Mutating a nanobody against a DjlA N-terminal domain protein

The target is a co-chaperone DjlA N-terminal domain-containing protein from the PVC group of bacteria.

Target sequence: MTHVKNLSSDQKKCHLRNLTALAMKDGKLAQSERDLLEVIAREWGFSQKEMDAVAAHPNTIEFKIPGDPDARFHMLYDFIEMMIIDGELKNVERELCEAMTERLGFPQTAIRTIINGILEGNRNLSDPDDIRAGLRRKILGH

Starting nanobody, numbered sequentially along the chain: DVQLQASGGGSVQAGGSLRLSCVASQNISRFRFMGWYRQVPGSQRERVALISKRFSIYAGSVEGRFTISRDNAKNSIYLQMNNLKPEDSAVYYCRALFGLIYWGQGTQVTVSS

Backbone model:
């Protein structure tokens, strides 16, 4: 995807580190979050070596947000997908997602828009790639 | 509502092969991912293999011996298990992510020495 091709290694590592922080519960990853985290990481082009490096040294990773709004949308989508995977929204997850939404440069209303779009698309048995693409158009306006 | 039905388990001697099947009640091309997990009594379920639209992931203990595959026309995934070892004996479960996590019923694999 175009948004991945123009990103630095540090920007991708920042995304993975932030997703891991969102998925952690009491210092541990549940199996569903671990599986989804690995799927997302591989979609972003991480090798196993790179994933292991981020997991080993998360505190060494600088906070780096891409300038490209398309890349920022896909980061936000991944955060929200991770947040809602087990069907339960906790206050800590919501607060982290709200902070990240602001840092990615999106209004807080984008969170509800994406959640509702995912839930409605799943009820309608829509392809997740089509759901993401439709929400991208709605949020970015093109 | 998603239903998953696993089948193809059985008894086989070490070195043998089995093919597990998991049929979904919904179009699997729409699933975020599917996978095979296994459990021996007294242990947690462990991931054996996972398949998405774009790639497959394997546990190190089965890499090179097991192959996960997908047939969208039959709404099925498969696990081809070759060169089976007694330590592969377990109940095998299929699992899917489609909005929520869904599990199939288990199918028993028994590998004798």
């Amino acid at each position: 995807m175009t948004h991945v091709k123009n990103l630095s290694s540090d920007q991708k590592k920042c995304h993975l580190r932030n997703l891991t922080a969102l998925a952690m519960k009491d210092g541990k990853l549940a199996q569903s979050e671990r599986d989804l985290l690995e799927v997302i990481a591989r979609e972003w082009g991480f090798s196993q070596k790179e994933m292991d490096a981020v997991a080993a040294h998360p505190n060494t990773i600088e906070f780096k947000i891409p300038g490209d709004p398309d890349a920022r949308f896909h980061m936000l989508y991944d955060f929200i997908e991770m947040m809602i995977i087990d069907g339960e929204l906790k206050n800590v997850e919501r607060e982290l997602c709200e902070a990240m939404t602001e840092r990615l440069g999106f209004p807080q209303t984008a969170i509800r828009t994406i959640i509702n779009g995912i839930l409605e698309g799943n009820r309608n048995l829509s392809d997740p790639d089509d759901i993401r693409a439709g929400l991208r158009r709605k949020i970015l306006g093109h | 509502d998603v239903q998953l039905q696993a089948s193809g388990g059985g008894s086989v001697q070490a070195g043998g092969s089995l093919r597990l099947s998991c049929v979904a009640s919904q179009n699997i091309s729409r699933f975020r991912f599917m996978g095979w997990y296994r459990q021996v009594p007294g242990s947690q379920r462990e991931r054996v293999a996972l398949i998405s639209k774009r790639f497959s992931i394997y546990a190190g203990s089965v890499e090179g011996r097991f192959t996960i595959s997908r047939d969208n026309a039959k709404n099925s995934i498969y696990l081809q298990m070759n060169n089976l070892k007694p330590e592969d004996s377990a109940v095998y479960y299929c699992r899917a992510l489609f909005g929520l996590i869904y599990w199939g019923q288990g199918t028993q694999v028994t590998v004798s020495s």

All structures and binding effects described here come from computation, and none has been measured.

The first mutant combines S29N and S56T. In the binder's CDR1, S29 only grazes the target's D127, while S56 in CDR2 has no stable contact. Modeling suggests that the binder gains affinity with this pair, and it becomes the working design. N29 brushes the target's P128, and T56 still has no partner. The neighbors change more: Q26 hydrogen-bonds to the backbone of the target's N122, N27 rests on P128, and R30 trades its backbone bond with L125 for one with G121. The predicted gain may come from a reseated CDR1, though neither mutation can be credited alone.

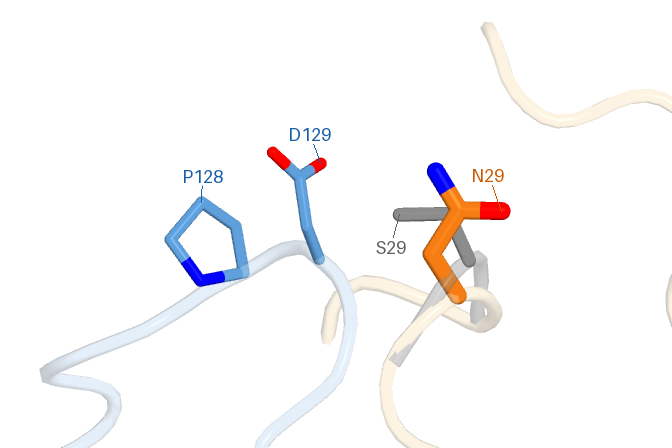
S29N near the target's P128 and D129, with the earlier binder overlaid on the new pose; in the close-ups, old side chains are gray, new ones orange and target residues blue. The close-ups each come from a single predicted structure, whose polar contacts are dashed; a bond that most other predictions lack is treated as absent in the text.

Next come N27M and F33Y, both in CDR1. The binder's N27 lies against the target's P128, and F33 against the helical residues D35, L36 and V39. In this mutant, predicted binding is far weaker, so the working design stays. M27 finds no lasting partner, Y33 loses contact with D35, and the backbone bonds made by Q26 and R30 to the target's N122 and G121 disappear. The added hydroxyl may fit poorly against the helix, or methionine may unsettle the loop.

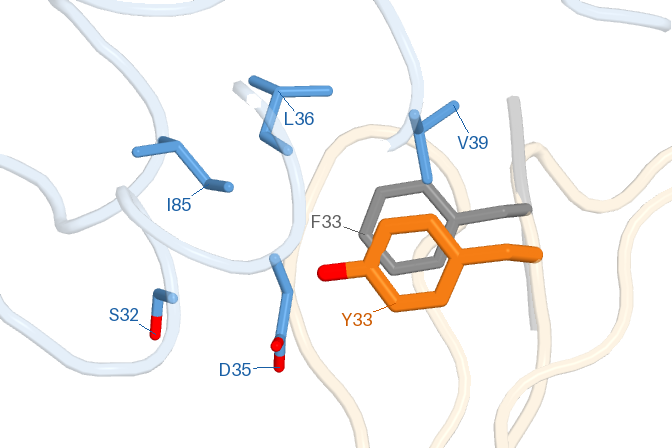
F33Y beside the target's S32, D35, L36, V39 and I85.

F98V shrinks a CDR3 side chain that nestles among the target's I118, G121, N122 and I131. Given this mutation, the binder is predicted to bind worse, and the change is not kept. V98 barely reaches N122, and the binder's Q26 and N27 lose contacts too. In this pose, valine seems too short to fill the space the ring occupied.

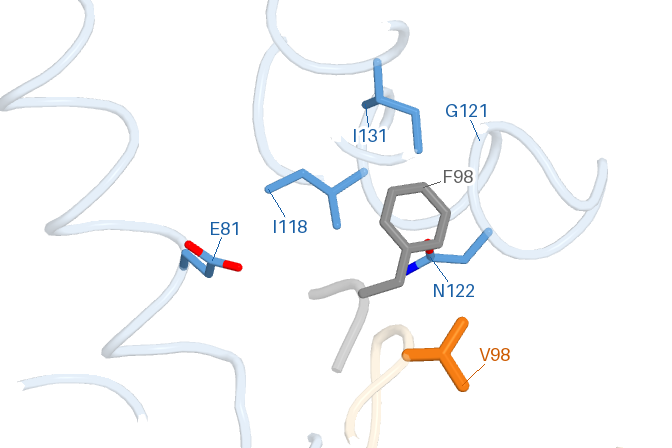
F98V with the target's E81, I118, G121, N122 and I131.

Another mutant pairs R32N with L50M. The binder's R32, in CDR1, lies along the target's L36 and I40 and forms salt bridges with E43, D78 and E81, although the positive R132 is nearby. L50, in CDR2, leans on the target's D35. Predicted binding deteriorates sharply, and the pair is dropped. The model cannot place this binder reliably, so there are no new contacts to read. Short, neutral asparagine could not replace those salt bridges, which is a plausible cause, but L50M may contribute.

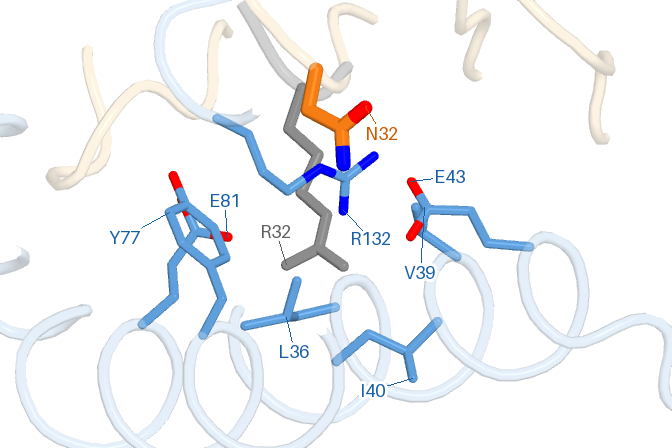
R32N overlaid on the earlier design's pose, among the target's L36, V39, I40, E43, Y77, E81 and R132.

L50Q and L100F alter the same leucine against the target's D35, along with a CDR3 leucine that skims the target's I84, I85, G87 and N122. Modeling suggests a large loss of affinity, and the working design is unchanged. Again no dependable pose emerges. Glutamine may be too polar for position 50, or phenylalanine too bulky for position 100.

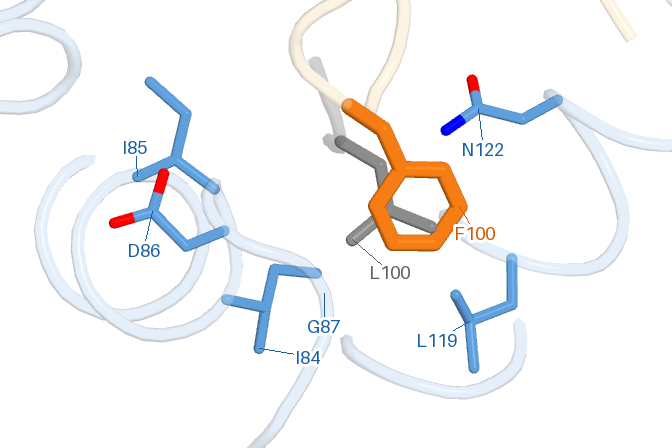
L100F near the target's I84, I85, D86, G87, L119 and N122.

L50R and F98Y put a positive charge where the binder meets the target's D35 and add a hydroxyl to the ring that sits among I118, G121, N122 and I131. This mutant's computed binding is much weaker, and it is set aside. Its position on the target is uncertain. Arginine beside aspartate looks attractive, but D35 already pairs with the binder's R47 and R95 in the starting design, so another might crowd the site. The tyrosine hydroxyl could also be costly among nonpolar neighbors.

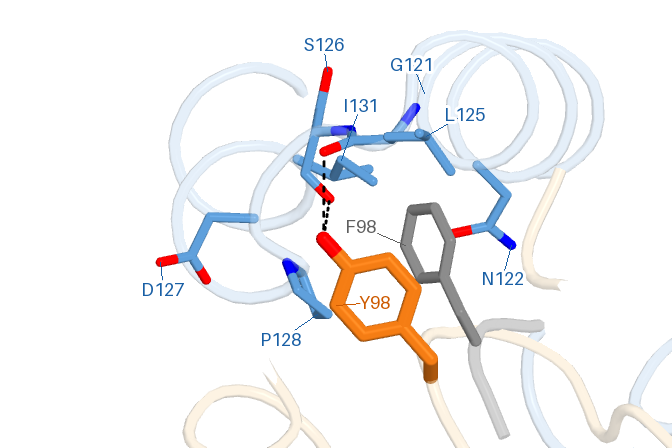
F98Y with the target's G121, N122, L125, S126, D127, P128 and I131.

L97D and Y102N both change CDR3, where L97 rests on the target's E81 and I85 and Y102 hydrogen-bonds to its N122. With these mutations the binder is expected to bind worse, so neither is retained. Both new residues lose touch with the target, the pose shifts, and several CDR1 contacts go. Aspartate is probably a poor neighbor for acidic E81 and hydrophobic I85, while asparagine may lack the reach of tyrosine.

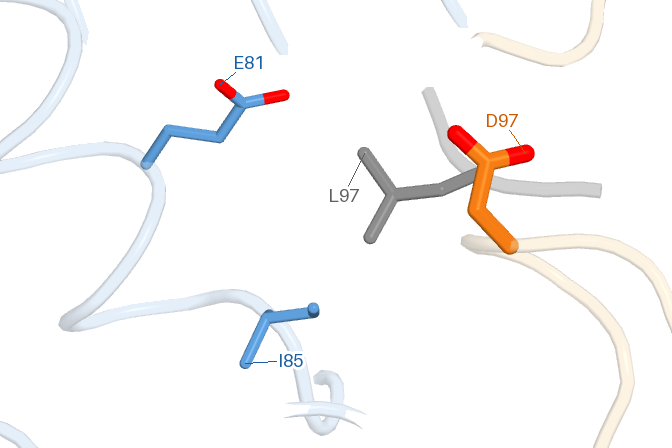
L97D beside the target's E81 and I85.

F55A removes a CDR2 ring that lies across the target's V39, R42 and E43. Predicted binding improves, and this mutant becomes the working design. A55 still touches R42 and E43, but the binder settles differently. Its S52 now hydrogen-bonds to the target's E43, K53 pairs with D127, and R30 regains the L125 backbone, while Q26 and N27 give up contacts. The ring may have been holding the binder away from a better fit, a reminder that a side chain can touch the target without helping.

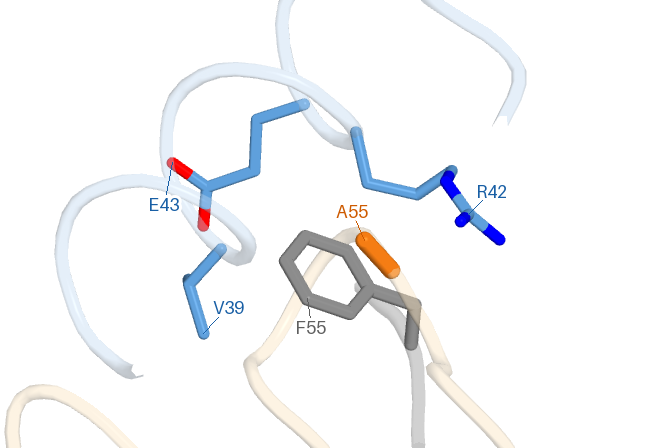
F55A against the target's V39, R42 and E43.

F98V is now tried in this shifted pose, where the binder's F98 rests on the target's N122 and L125. Modeling suggests that the binder retains about the same affinity, and the working design keeps F98. V98 holds on to L125 and makes a backbone hydrogen bond to N122. The ring had already left I118 and I131, which probably explains why removing it now costs so little. A mutation's effect can depend on the design that receives it.

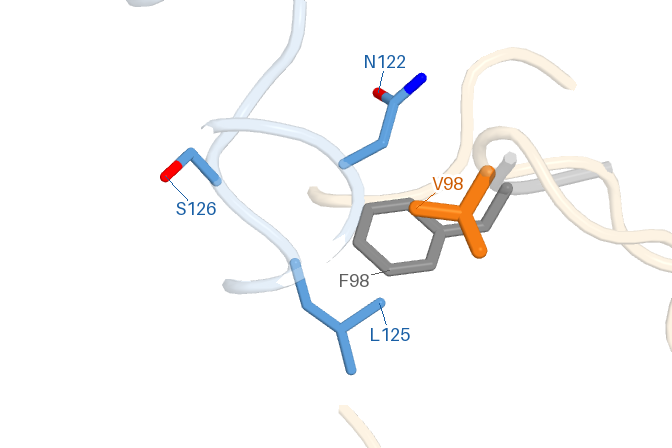
F98V with the target's N122, L125 and S126.

The following mutant joins F98V to I101S. The binder's F98 contacts the target's N122 and L125, and I101, also in CDR3, only brushes the target's S32. Here the predicted bond with the target is stronger, and both mutations enter the working design. V98 keeps the same partners, and S101 has none. Elsewhere the binder's V2 meets L125 and R32 settles against E81 and P128, though R30 loses its bond to the L125 backbone. Since F98V alone was predicted to be neutral, I101S appears to make the difference, at least alongside valine. Removing a little-used hydrophobic side chain may let the loop sit better.

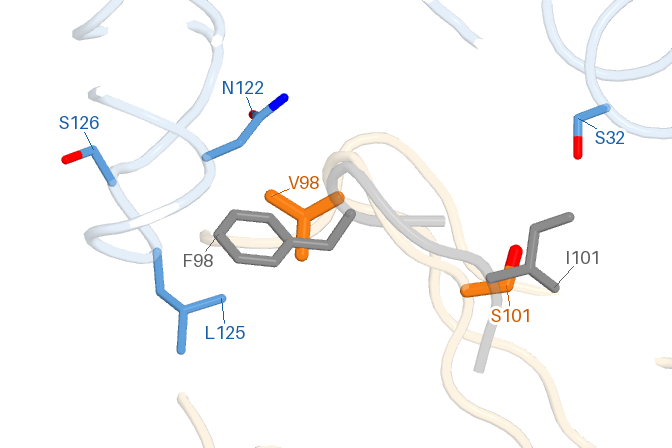
F98V and I101S with the target's S32, N122, L125 and S126.

R32Y replaces the binder arginine that lies against the target's L36, E81 and P128 and forms salt bridges with E43 and E81. With this change the binder is predicted to bind worse, so R32 stays. Y32 covers the same residues and hydrogen-bonds to E81, but the salt bridges are gone, and the binder's V2 and V98 slip off L125. Because this mutation comes alone, it is good evidence that the site prefers a positive charge to bulk and hydrogen bonding alone.

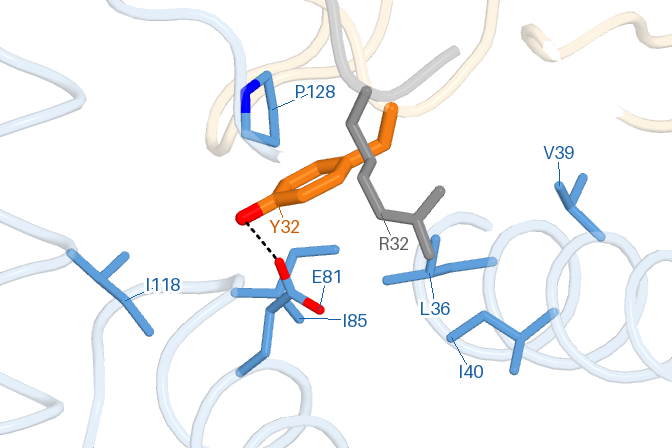
R32Y among the target's L36, V39, I40, E81, I85, I118 and P128.

R30S and I57V shorten a CDR1 residue resting on the target's L125 and a CDR2 residue lying on its E38, V39 and R42. Computed binding remains comparable, and the pair is not adopted. S30 still touches L125 and hydrogen-bonds to its backbone, and V57 keeps the partners of isoleucine. The binder's Y37 gains packing against Q31 and D35, while R47 and R54 lose salt bridges to D35 and E43. These changes may roughly cancel.

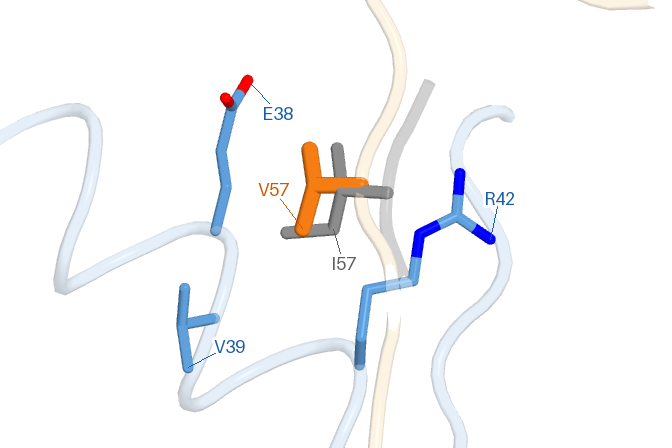
I57V against the target's E38, V39 and R42.

R32M and F33S change adjacent CDR1 residues: the arginine paired with the target's E43 and E81, and the ring covering its D35, L36 and V39. Modeling suggests that the binder loses much of its affinity, and the mutant is discarded. No trustworthy pose is found. Methionine keeps length without charge and serine offers little nonpolar surface, so both kinds of contact are probably lost together.

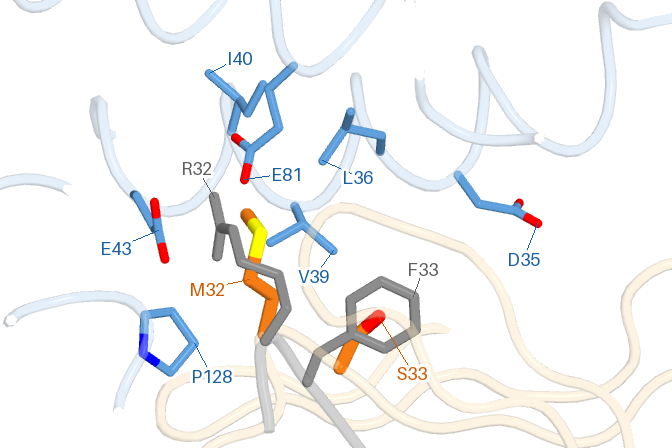
R32M and F33S with the target's D35, L36, V39, I40, E43, E81 and P128.

R54E comes with V98L. The binder's R54, in CDR2, forms salt bridges with the target's E43 and D129 but sits close to the like-charged R132, while V98 touches N122 and L125. In this mutant the predicted bond is weaker, and the working design stands. E54 instead contacts the target's M1 and hydrogen-bonds to its backbone. L98 keeps the contacts of valine, though the binder's V2 leaves L125. The charge reversal is the likelier culprit, since it escapes one repulsion at the price of both acidic partners, but it is not tested alone.

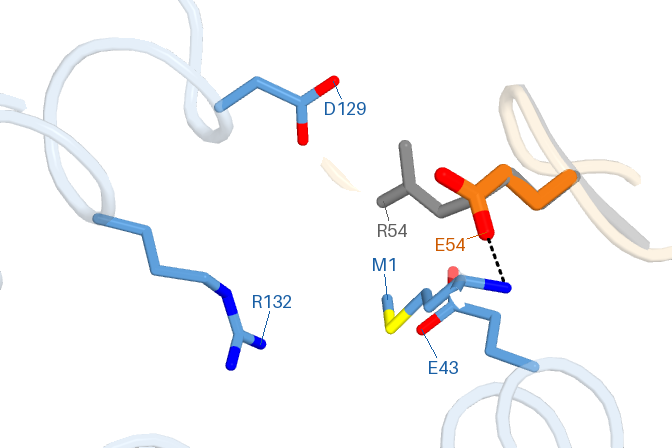
R54E near the target's M1, E43, D129 and R132.

L50I and T56S are conservative CDR2 changes, at residues that respectively lean on the target's D35 and graze its R42. The binder is expected to bind about as well as before, and neither is carried forward. Both new residues keep the old contacts. Position 50 thus accepts another compact hydrophobic side chain, whereas methionine, glutamine and arginine each appeared in mutants predicted to bind far worse, always with a second mutation.

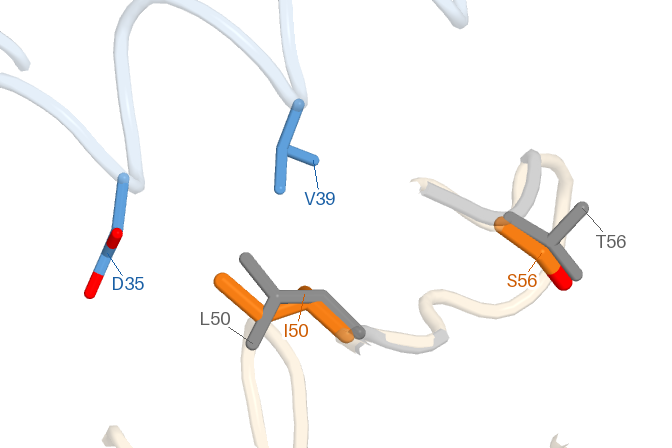
L50I and T56S with the target's D35 and V39.

N29S is combined with R32Y. The binder's N29 lightly touches the target's D127 and P128, and R32 packs against L36, E81 and P128 while pairing with E43 and E81. Predicted binding deteriorates greatly, and the mutant is rejected. S29 has no steady partner, Y32 holds only E81, and the binder's K53 and A55 lose packing against D129 and E43. The computed drop exceeds that for R32Y alone, suggesting that N29 supports CDR1 more than its light contacts imply, at least once R32 is gone.

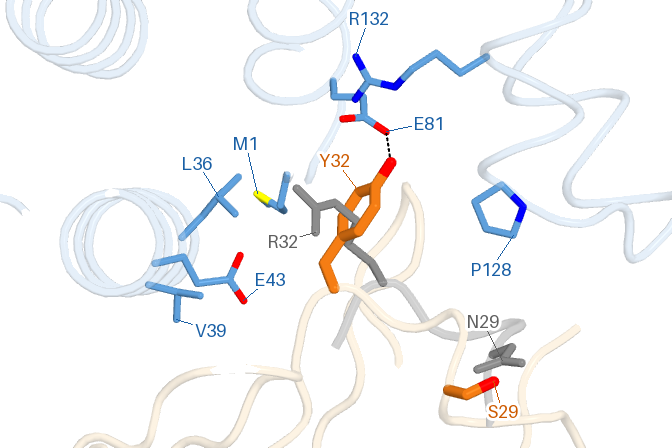
R32Y and N29S with the target's M1, L36, V39, E43, E81, P128 and R132.

The best design overall carries S29N, F55A, S56T, F98V and I101S. It is predicted to bind far better than the starting nanobody, with a confidently modeled interface.

Final sequence: DVQLQASGGGSVQAGGSLRLSCVASQNINRFRFMGWYRQVPGSQRERVALISKRATIYAGSVEGRFTISRDNAKNSIYLQMNNLKPEDSAVYYCRALVGLSYWGQGTQVTVSS

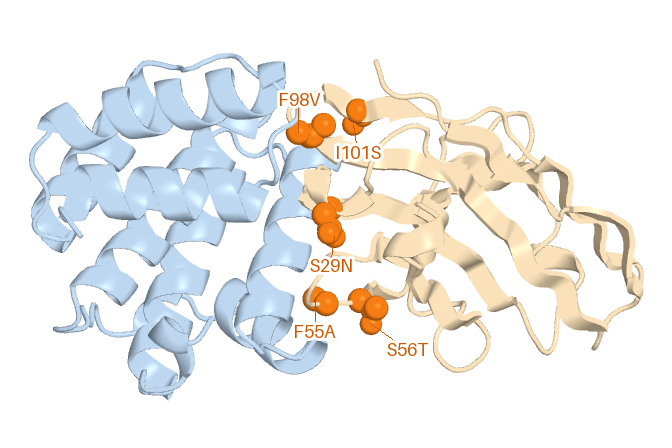
The final complex, with the target in pale blue, the binder in pale orange and the side chains that differ from the start as orange spheres.

The predictions favor a binder that meets this target's acidic residues with positive side chains. The clearest case is R32, reaching the target's E43 and E81. The binder's K53 and R54 pair with D127, D129 and E43, and its R47 and R95 with D35 and E38, while Y37 and S52 add hydrogen bonds to D35 and E43. Alongside these charges, the models favor phenylalanine at binder position 33 over the target's L36 and V39, leucine or isoleucine at 50, isoleucine or valine at 57, and leucine at 97 against the target's I85.

Smaller side chains are favored at binder positions 55 and 101, with alanine and serine respectively, and asparagine seems useful at 29. At 98, valine suffices against the target's N122 and L125 once position 55 is alanine. Above all, the predictions argue against removing the charge at 32. With less certainty, because these mutations came in pairs, they also argue against acidic residues at 54 or 97, hydroxyl-bearing replacements at 33, and long or polar side chains at 50.